# Fitting a minibinder to a helix-and-loop surface of hemerythrin

This site on a Planctomycetota hemerythrin posed a mixed chemical problem. A glycine-rich loop offered backbone but few side chains to grip, while the neighboring helices set greasy residues beside polar and charged ones. Covering such a surface buries nonpolar atoms, which is favorable, but also strips water from polar groups, which is costly.

Target sequence: MQPNEQDRPSAVLKAEHQVILRVLCVLDKLADRIEQGGEFPQKPLAQCVKFFRLFADACHHAKEEDLLFPVLESRGIPRDGGPIGVMLYEHQVARGLTRDMADALNAVGADAGAQSRFLRAARQYHELLTQHIFKEDNVLFNMGDRVLNPEDQSTMASRFCEVNCRVFEGKRREELSRIADDLESDCGDA

Starting 65-residue minibinder: MRRRVRERNRRGAREVFEENGLDTDDDGFKKFIAELEMFNFGGREYTREQIEWYLRQFLELRRER

In silico complex, binder last:
């Protein structure tokens, strides 16, 4: 009788949030090491940024922006003056911060200010996305699950599969998700 | 400036809570305020209609528990 909980769009997105939070934790620990005088860990930071650009933005936020939020809005959760507008704005800010991190990484070694710019963007990104995920997991997705009917849920789950099957710069979603495992394994004390 | 808008929003939330027969001394009110402020992009003043909409969602979610 119970619908499959793992296939529910909110459950899929919440599971992805847990992977994103793991990489955010790694990012924060790497930033701490830099601030404590450690070498700038170019390679792991590049993997963090790749994960955020592709898994968190191109795949995860795309499902929210293109599939979830329009249906929530059609079911009465407001965009303007309500939570959907806030989430969309925060996605845009996060996207800009990811770009700032990528640009700073490319300038390390050639531009003396690049490490500082990376650190500022990384800290802002960590704080923004942590709060963003909390709002979605604990408030918005609960509101959403109350207003979405079974057909909304089923149709959206099918559409999520289409996005999940995309290739993101030559990598499938599962390969991108494995970046989190690799970062935690390789940066064990990070 | 931001402080004054927040105070007006909290006053509006209290009024809406009370108009719905709800106790503002309750932990529920503190949770409602936190939720309302969580989504307050830019520190803007909420309209009464917006506060009422958020209250309905808050109450409906808790009723299902």
């Amino acid at each position: 009788m119970q619908p499959n909980e793992q296939d529910r769009p909110s459950a899929v997105l919440k599971a992805e949030h847990q992977v994103i939070l793991r990489v955010l934790c790694v990012l924060d620990k790497l930033a701490d090491r830099i601030e404590q005088g450690g070498e700038f860990p170019q390679k792991p930071l590049a993997q963090c940024v790749k994960f955020f650009r592709l898994f968190a933005d191109a795949c995860h936020h795309a499902k929210e922006e293109d599939l979830l939020f329009p249906v929530l809005e059609s079911r009465g959760i407001p965009r303007d003056g309500g939570p959907i507008g806030v989430m969309l704005y925060e996605h845009q800010v996060a996207r800009g911060l990811t770009r700032d991190m990528a640009d700073a990484l490319n300038a390390v070694g050639a531009d003396a200010g690049a490490q500082s710019r990376f650190l500022r963007a990384a800290r802002q990104y960590h704080e923004l996305l942590t709060q963003h995920i909390f709002k979605e997991d604990n408030v918005l997705f609960n509101m959403g699950d109350r207003v979405l009917n079974p057909e909304d849920q089923s149709t959206m789950a099918s559409r999520f599969c289409e996005v999940n099957c995309r290739v993101f710069e030559g990598k499938r979603r599962e390969e991108l998700s494995r970046i989190a495992d690799d970062l935690e394994s390789d940066c064990g004390d990070a | 400036m931001r402080r004054r808008v927040r105070e007006r929003n909290r006053r509006g939330a209290r009024e809406v809570f009370e108009e719905n027969g709800l106790d503002t001394d309750d932990d529920g009110f503190k949770k409602f305020i936190a939720e309302l402020e969580m989504f307050n992009f830019g520190g803007r003043e909420y309209t009464r209609e917006q506060i009422e909409w958020y209250l309905r969602q808050f109450l409906e979610l808790r009723r299902e528990r």

Nothing was measured in a laboratory: every structure and every effect was a computed prediction. Each design was compared with the parent sequence, meaning the best one up to that point, and all changes were made in the binder.

## Y to W at position 54

Binder Y54, in helix 3, rested against target P83. With W introduced, the predicted verdict was improved binding, and the change was carried forward. W54 kept P83, reached target G82 and M143, and hydrogen-bonded to the backbone of target G81. The indole probably suited this spot by combining a broad face with an NH that a backbone carbonyl could accept.

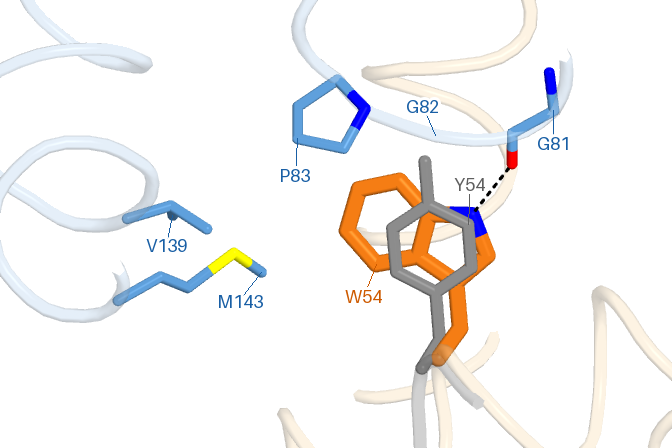
Y to W at position 54, with the old side chain gray, the new one orange, and target G81, G82, P83 and M143 blue. Throughout, dashed lines are the polar contacts of just the one model drawn; the text follows the consensus of the predictions, so the two can differ.

## E to Q at position 35 and E to L at position 60

Binder E35, in helix 2, grazed target V139, while E60, in helix 3, formed a salt bridge with target R146. The variant was predicted to bind about as well as the parent sequence, which stayed. Q35 still grazed V139 and L60 lay against R146, although binder L61 lost that arginine. Neither negative charge seemed essential.

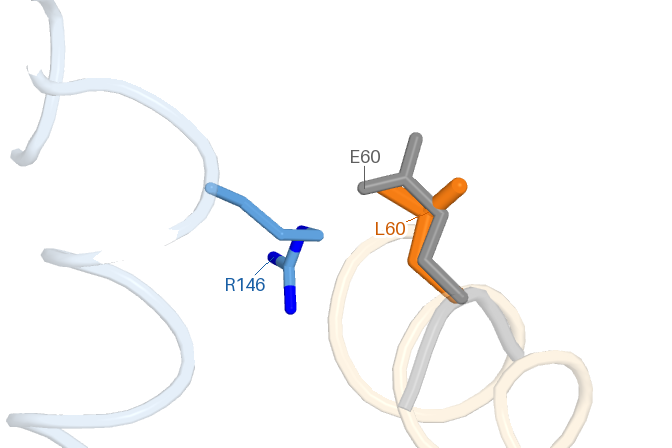
E to L at position 60, beside target R146.

## Q to I at position 50

Binder Q50, in helix 3, touched target G81. The expected result of taking on isoleucine was weaker binding, so Q50 stayed. I50 kept G81 and added target P78, while binder Y46 reached G81 and binder W53 hydrogen-bonded to the backbone of target G76. These added contacts did not explain the decline.

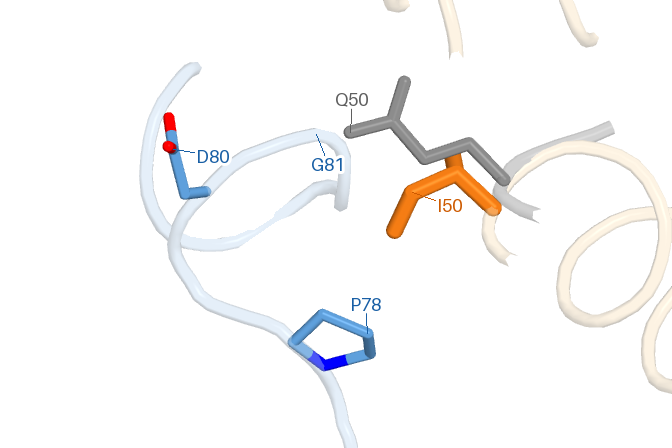
Q to I at position 50, near target P78, D80 and G81.

## F to Y at position 39

Binder F39, in helix 2, nestled among target P83, M87, K135 and V139. With tyrosine, modelled engagement waned sharply, and the change was dropped. Y39 kept those neighbors, added target V86 and hydrogen-bonded to the K135 backbone. That bond may not have repaid the cost of fitting a hydroxyl into a largely nonpolar pocket.

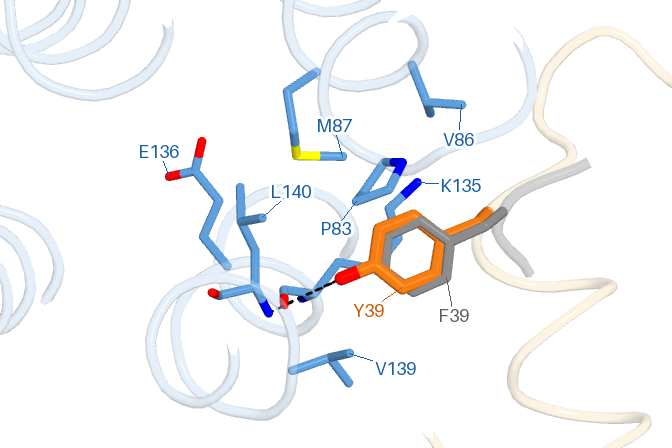
F to Y at position 39, among target P83, V86, M87, K135 and V139.

## M to E at position 38 and W to I at position 54

Binder M38, in helix 2, lay against target F134 and K135, its backbone hydrogen-bonding to the latter. Binder W54 covered target G81 through P83 and M143. This form performed far worse than the parent sequence in prediction and was discarded. It could not be placed reliably on the target. Losing the indole was a plausible cause, but the two changes were not separated.

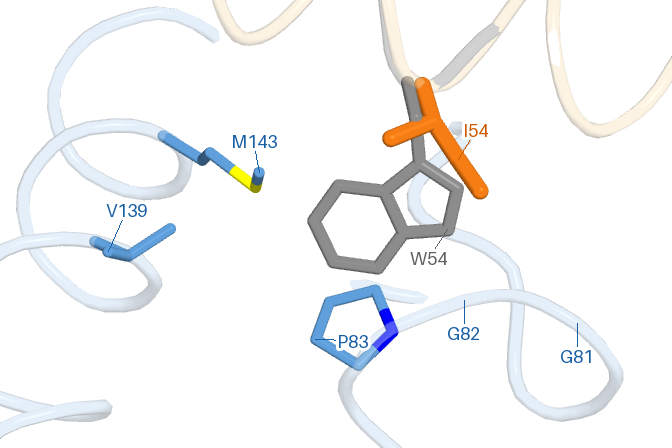
W to I at position 54, laid onto the earlier design's pose beside target G81, G82, P83 and M143.

## M to A at position 38

Here only binder M38, the neighbor of target F134 and K135, was changed. Alanine was predicted to be neutral for binding, and methionine stayed. A38 lost F134 but still touched K135 and kept the backbone hydrogen bond, suggesting that the long side chain contributed little.

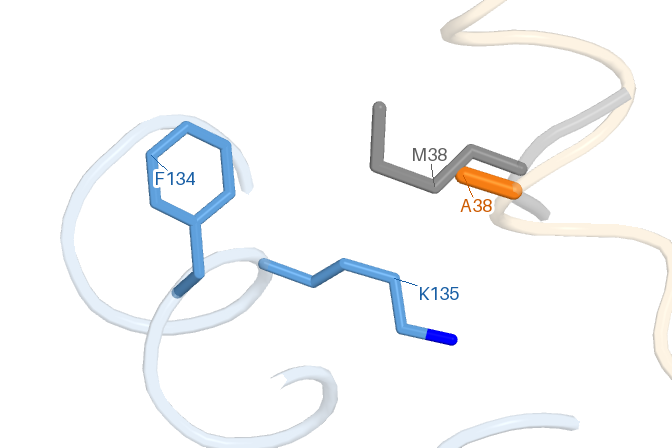
M to A at position 38, beside target F134 and K135.

## W to L at position 53

Binder W53, in helix 3, spanned target I77, P78, P83 and M143. With leucine introduced, the computed verdict was severely impaired binding, so W53 remained. No trustworthy bound arrangement emerged. Leucine, although hydrophobic, was probably too small to bridge the target's loop and helices.

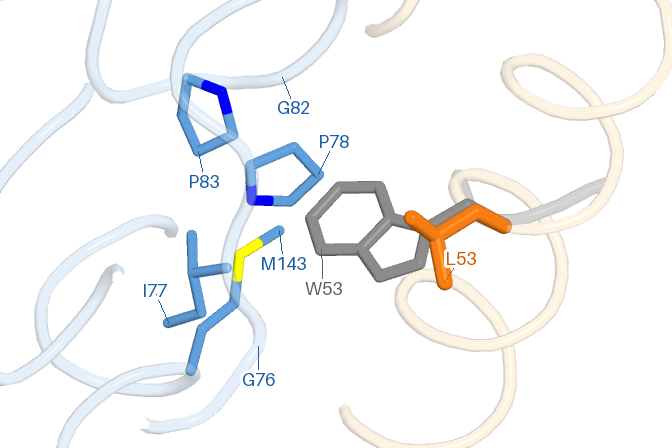
W to L at position 53, laid onto the earlier design's pose near target I77, P78, P83 and M143.

## Q to N at position 57 and E to R at position 60

In helix 3, binder Q57 touched target M143 and hydrogen-bonded to target R146, the salt-bridge partner of binder E60. The variant was predicted to bind worse and was set aside. N57 still touched M143 and R60 touched R146, but both polar links were gone. The shorter amide, repulsion between the arginines, or both could have been responsible.

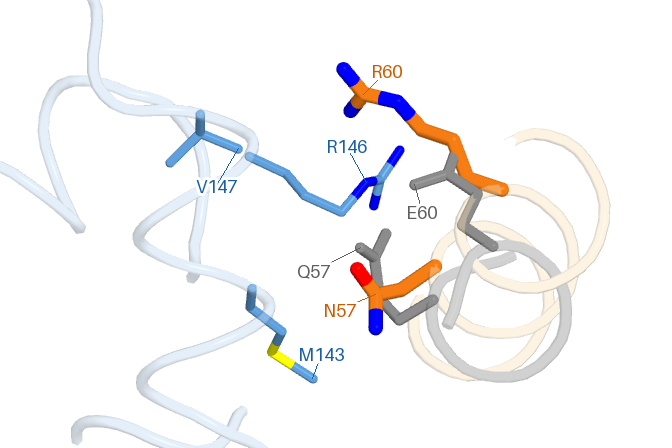
Q to N at position 57 and E to R at position 60, near target M143, R146 and V147.

## Q to K at position 50 and W to F at position 54

Binder Q50 and W54 both met target G81, and W54 also covered target G82, P83 and M143. The expected result of these changes was a large loss of binding, and neither was kept. The binder's placement was too uncertain to read contacts. Phenylalanine's smaller ring and missing hydrogen-bond donor may have mattered, but so may the lysine.

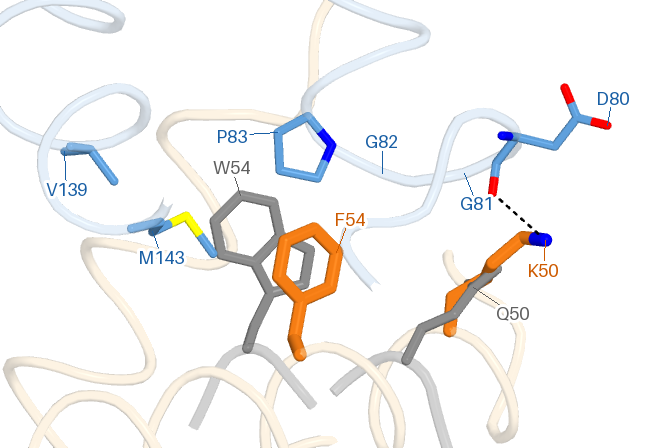
W to F at position 54 and Q to K at position 50, near target D80, G81, P83 and M143.

## E to S at position 35

Binder E35 only brushed target V139. With serine, predicted engagement waned, so glutamate stayed. S35 made no lasting target contact, and binder L61 lost target N142 and R146. Since glutamine had been tolerated here, side-chain length or helix stability seemed more important than charge.

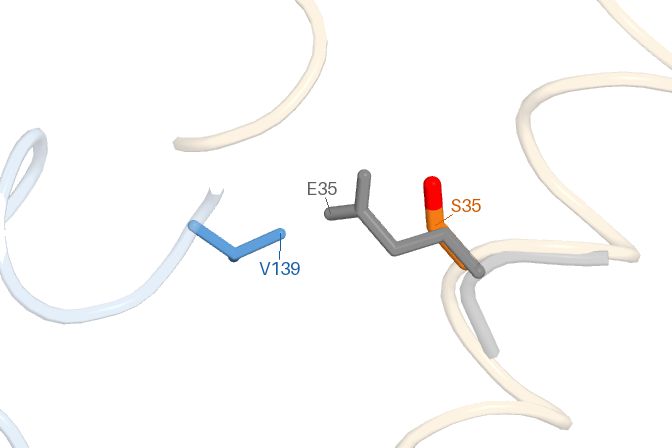
E to S at position 35, near target V139.

## E to Y at position 64

Binder E64, near the end of helix 3, leaned on target R146. The tyrosine form performed on a par with the parent sequence in prediction and was not adopted. Y64 made the same contact, suggesting that this position did not depend on a negative charge.

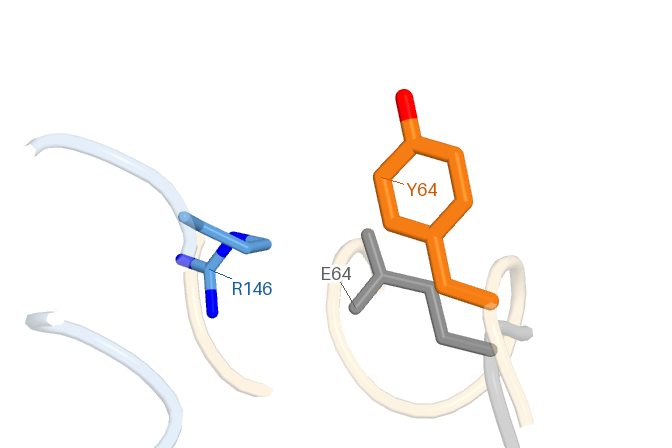
E to Y at position 64, beside target R146.

## G to R at position 42 and L to E at position 61

Binder G42, in a loop, had no persistent target partner, while L61, in helix 3, touched target N142 and R146. Together the changes were predicted to benefit binding, and both entered the parent sequence. R42 reached target Y89. E61 stayed against N142, hydrogen-bonded to it and formed a salt bridge with R146. A carboxylate plausibly suited these polar neighbors, and arginine can lie favorably against an aromatic ring, but neither change could be credited alone.

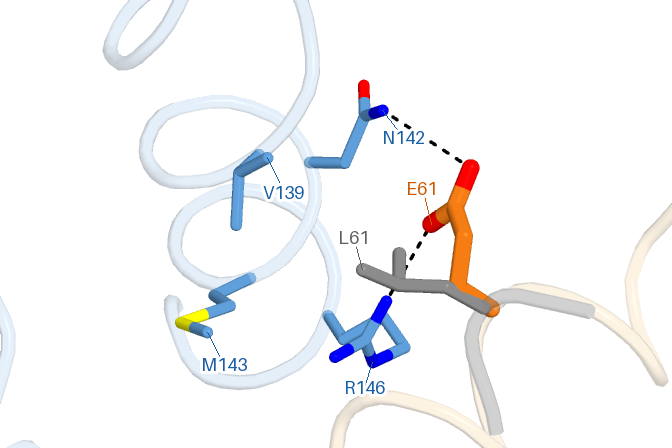
L to E at position 61, near target N142, M143 and R146.

## F to V at position 41

Binder F41, in the same loop, rested on target V86 and Y89. With valine introduced, the predicted verdict was improved binding, and the change was carried forward. V41 kept both partners, and binder F39 now also reached V86. The smaller side chain may have let the neighboring ring settle more closely.

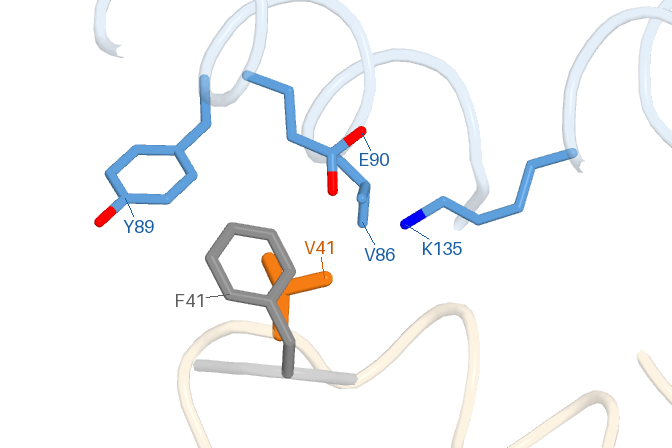
F to V at position 41, beside target V86 and Y89.

## E to V at position 35 and R to Y at position 42

Binder E35 now lay against target V139, and binder R42 against target Y89. The variant was predicted to bind worse and was dropped. Y42 retained Y89, whereas V35 had no stable target contact. Valine, like serine, is short and favors helices less than glutamate, which could explain the decline, although losing the arginine might also have contributed.

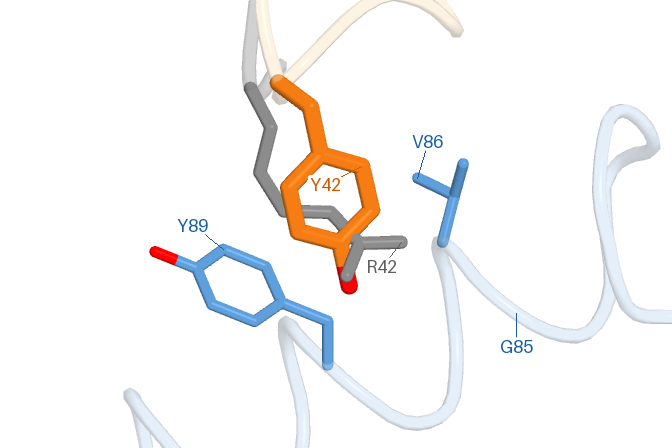
R to Y at position 42, near target G85, V86 and Y89.

## W to M at position 53

Binder W53 still bridged target I77, P78, P83 and M143. The expected result of taking on methionine was weaker binding, so tryptophan stayed. M53 held only P78, and binder E61 lost its hydrogen bond to target N142. As with leucine, hydrophobicity apparently could not replace the breadth of the ring.

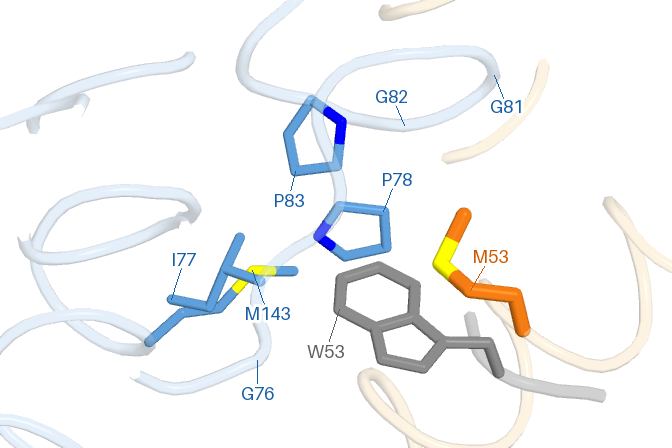
W to M at position 53, near target I77, P78, P83 and M143.

## E to R at position 52 and R to A at position 63

Binder E52 and R63, both in helix 3, made no sustained contact with the target. Modelled engagement persisted about unchanged, and the parent sequence stood. Neither replacement gained a steady partner, which probably explained the tolerance. Binder E60 regained a salt bridge with target R146 without evident benefit.

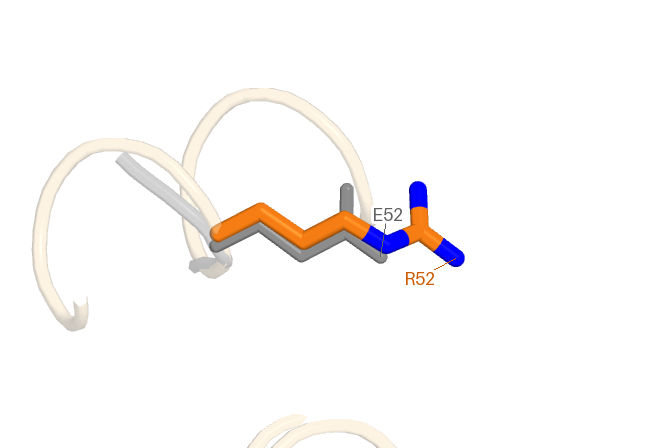
E to R at position 52, with no target residue close enough to be drawn.

## The resulting sequence

The best design overall: MRRRVRERNRRGAREVFEENGLDTDDDGFKKFIAELEMFNVRGREYTREQIEWWLRQFLEERRER

It carried F to V at position 41, G to R at position 42, Y to W at position 54 and L to E at position 61. It was predicted to bind far better than the starting design, with a confidently modelled interface.

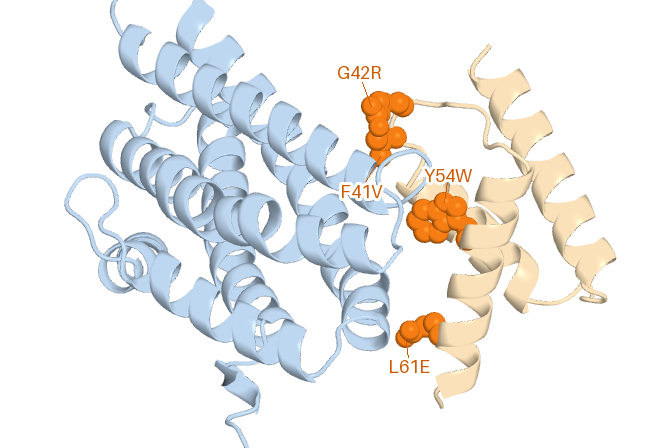
The whole final complex, with the target pale blue, the binder pale orange and side chains that differ from the start as orange spheres.

## What this target wanted from a binder

The predictions favored an aromatic core at binder positions 39, 53 and 54. Phenylalanine at 39 filled the pocket around target P83, V86, M87 and V139. Tryptophan at 53 stretched from the target's loop to M143, and tryptophan at 54 combined packing with a hydrogen bond to the backbone of target G81.

Around that core, they favored compact valine over phenylalanine at 41 and, as a pair, arginine at 42 against target Y89 with glutamate at 61 against target N142 and R146. They also supported keeping glutamine at 50 and a long polar residue at 35, with less direct evidence for glutamine at 57. Positions 38, 52, 60, 63 and 64 each tolerated a replacement.

The predictions argued against smaller side chains at 53, a ring hydroxyl at 39, isoleucine at 50 and serine at 35. Paired changes also cautioned against shrinking 54, or shortening 57 while setting a positive charge beside target R146. Extra contacts alone were a poor guide, since some designs gained them and were still predicted to bind worse.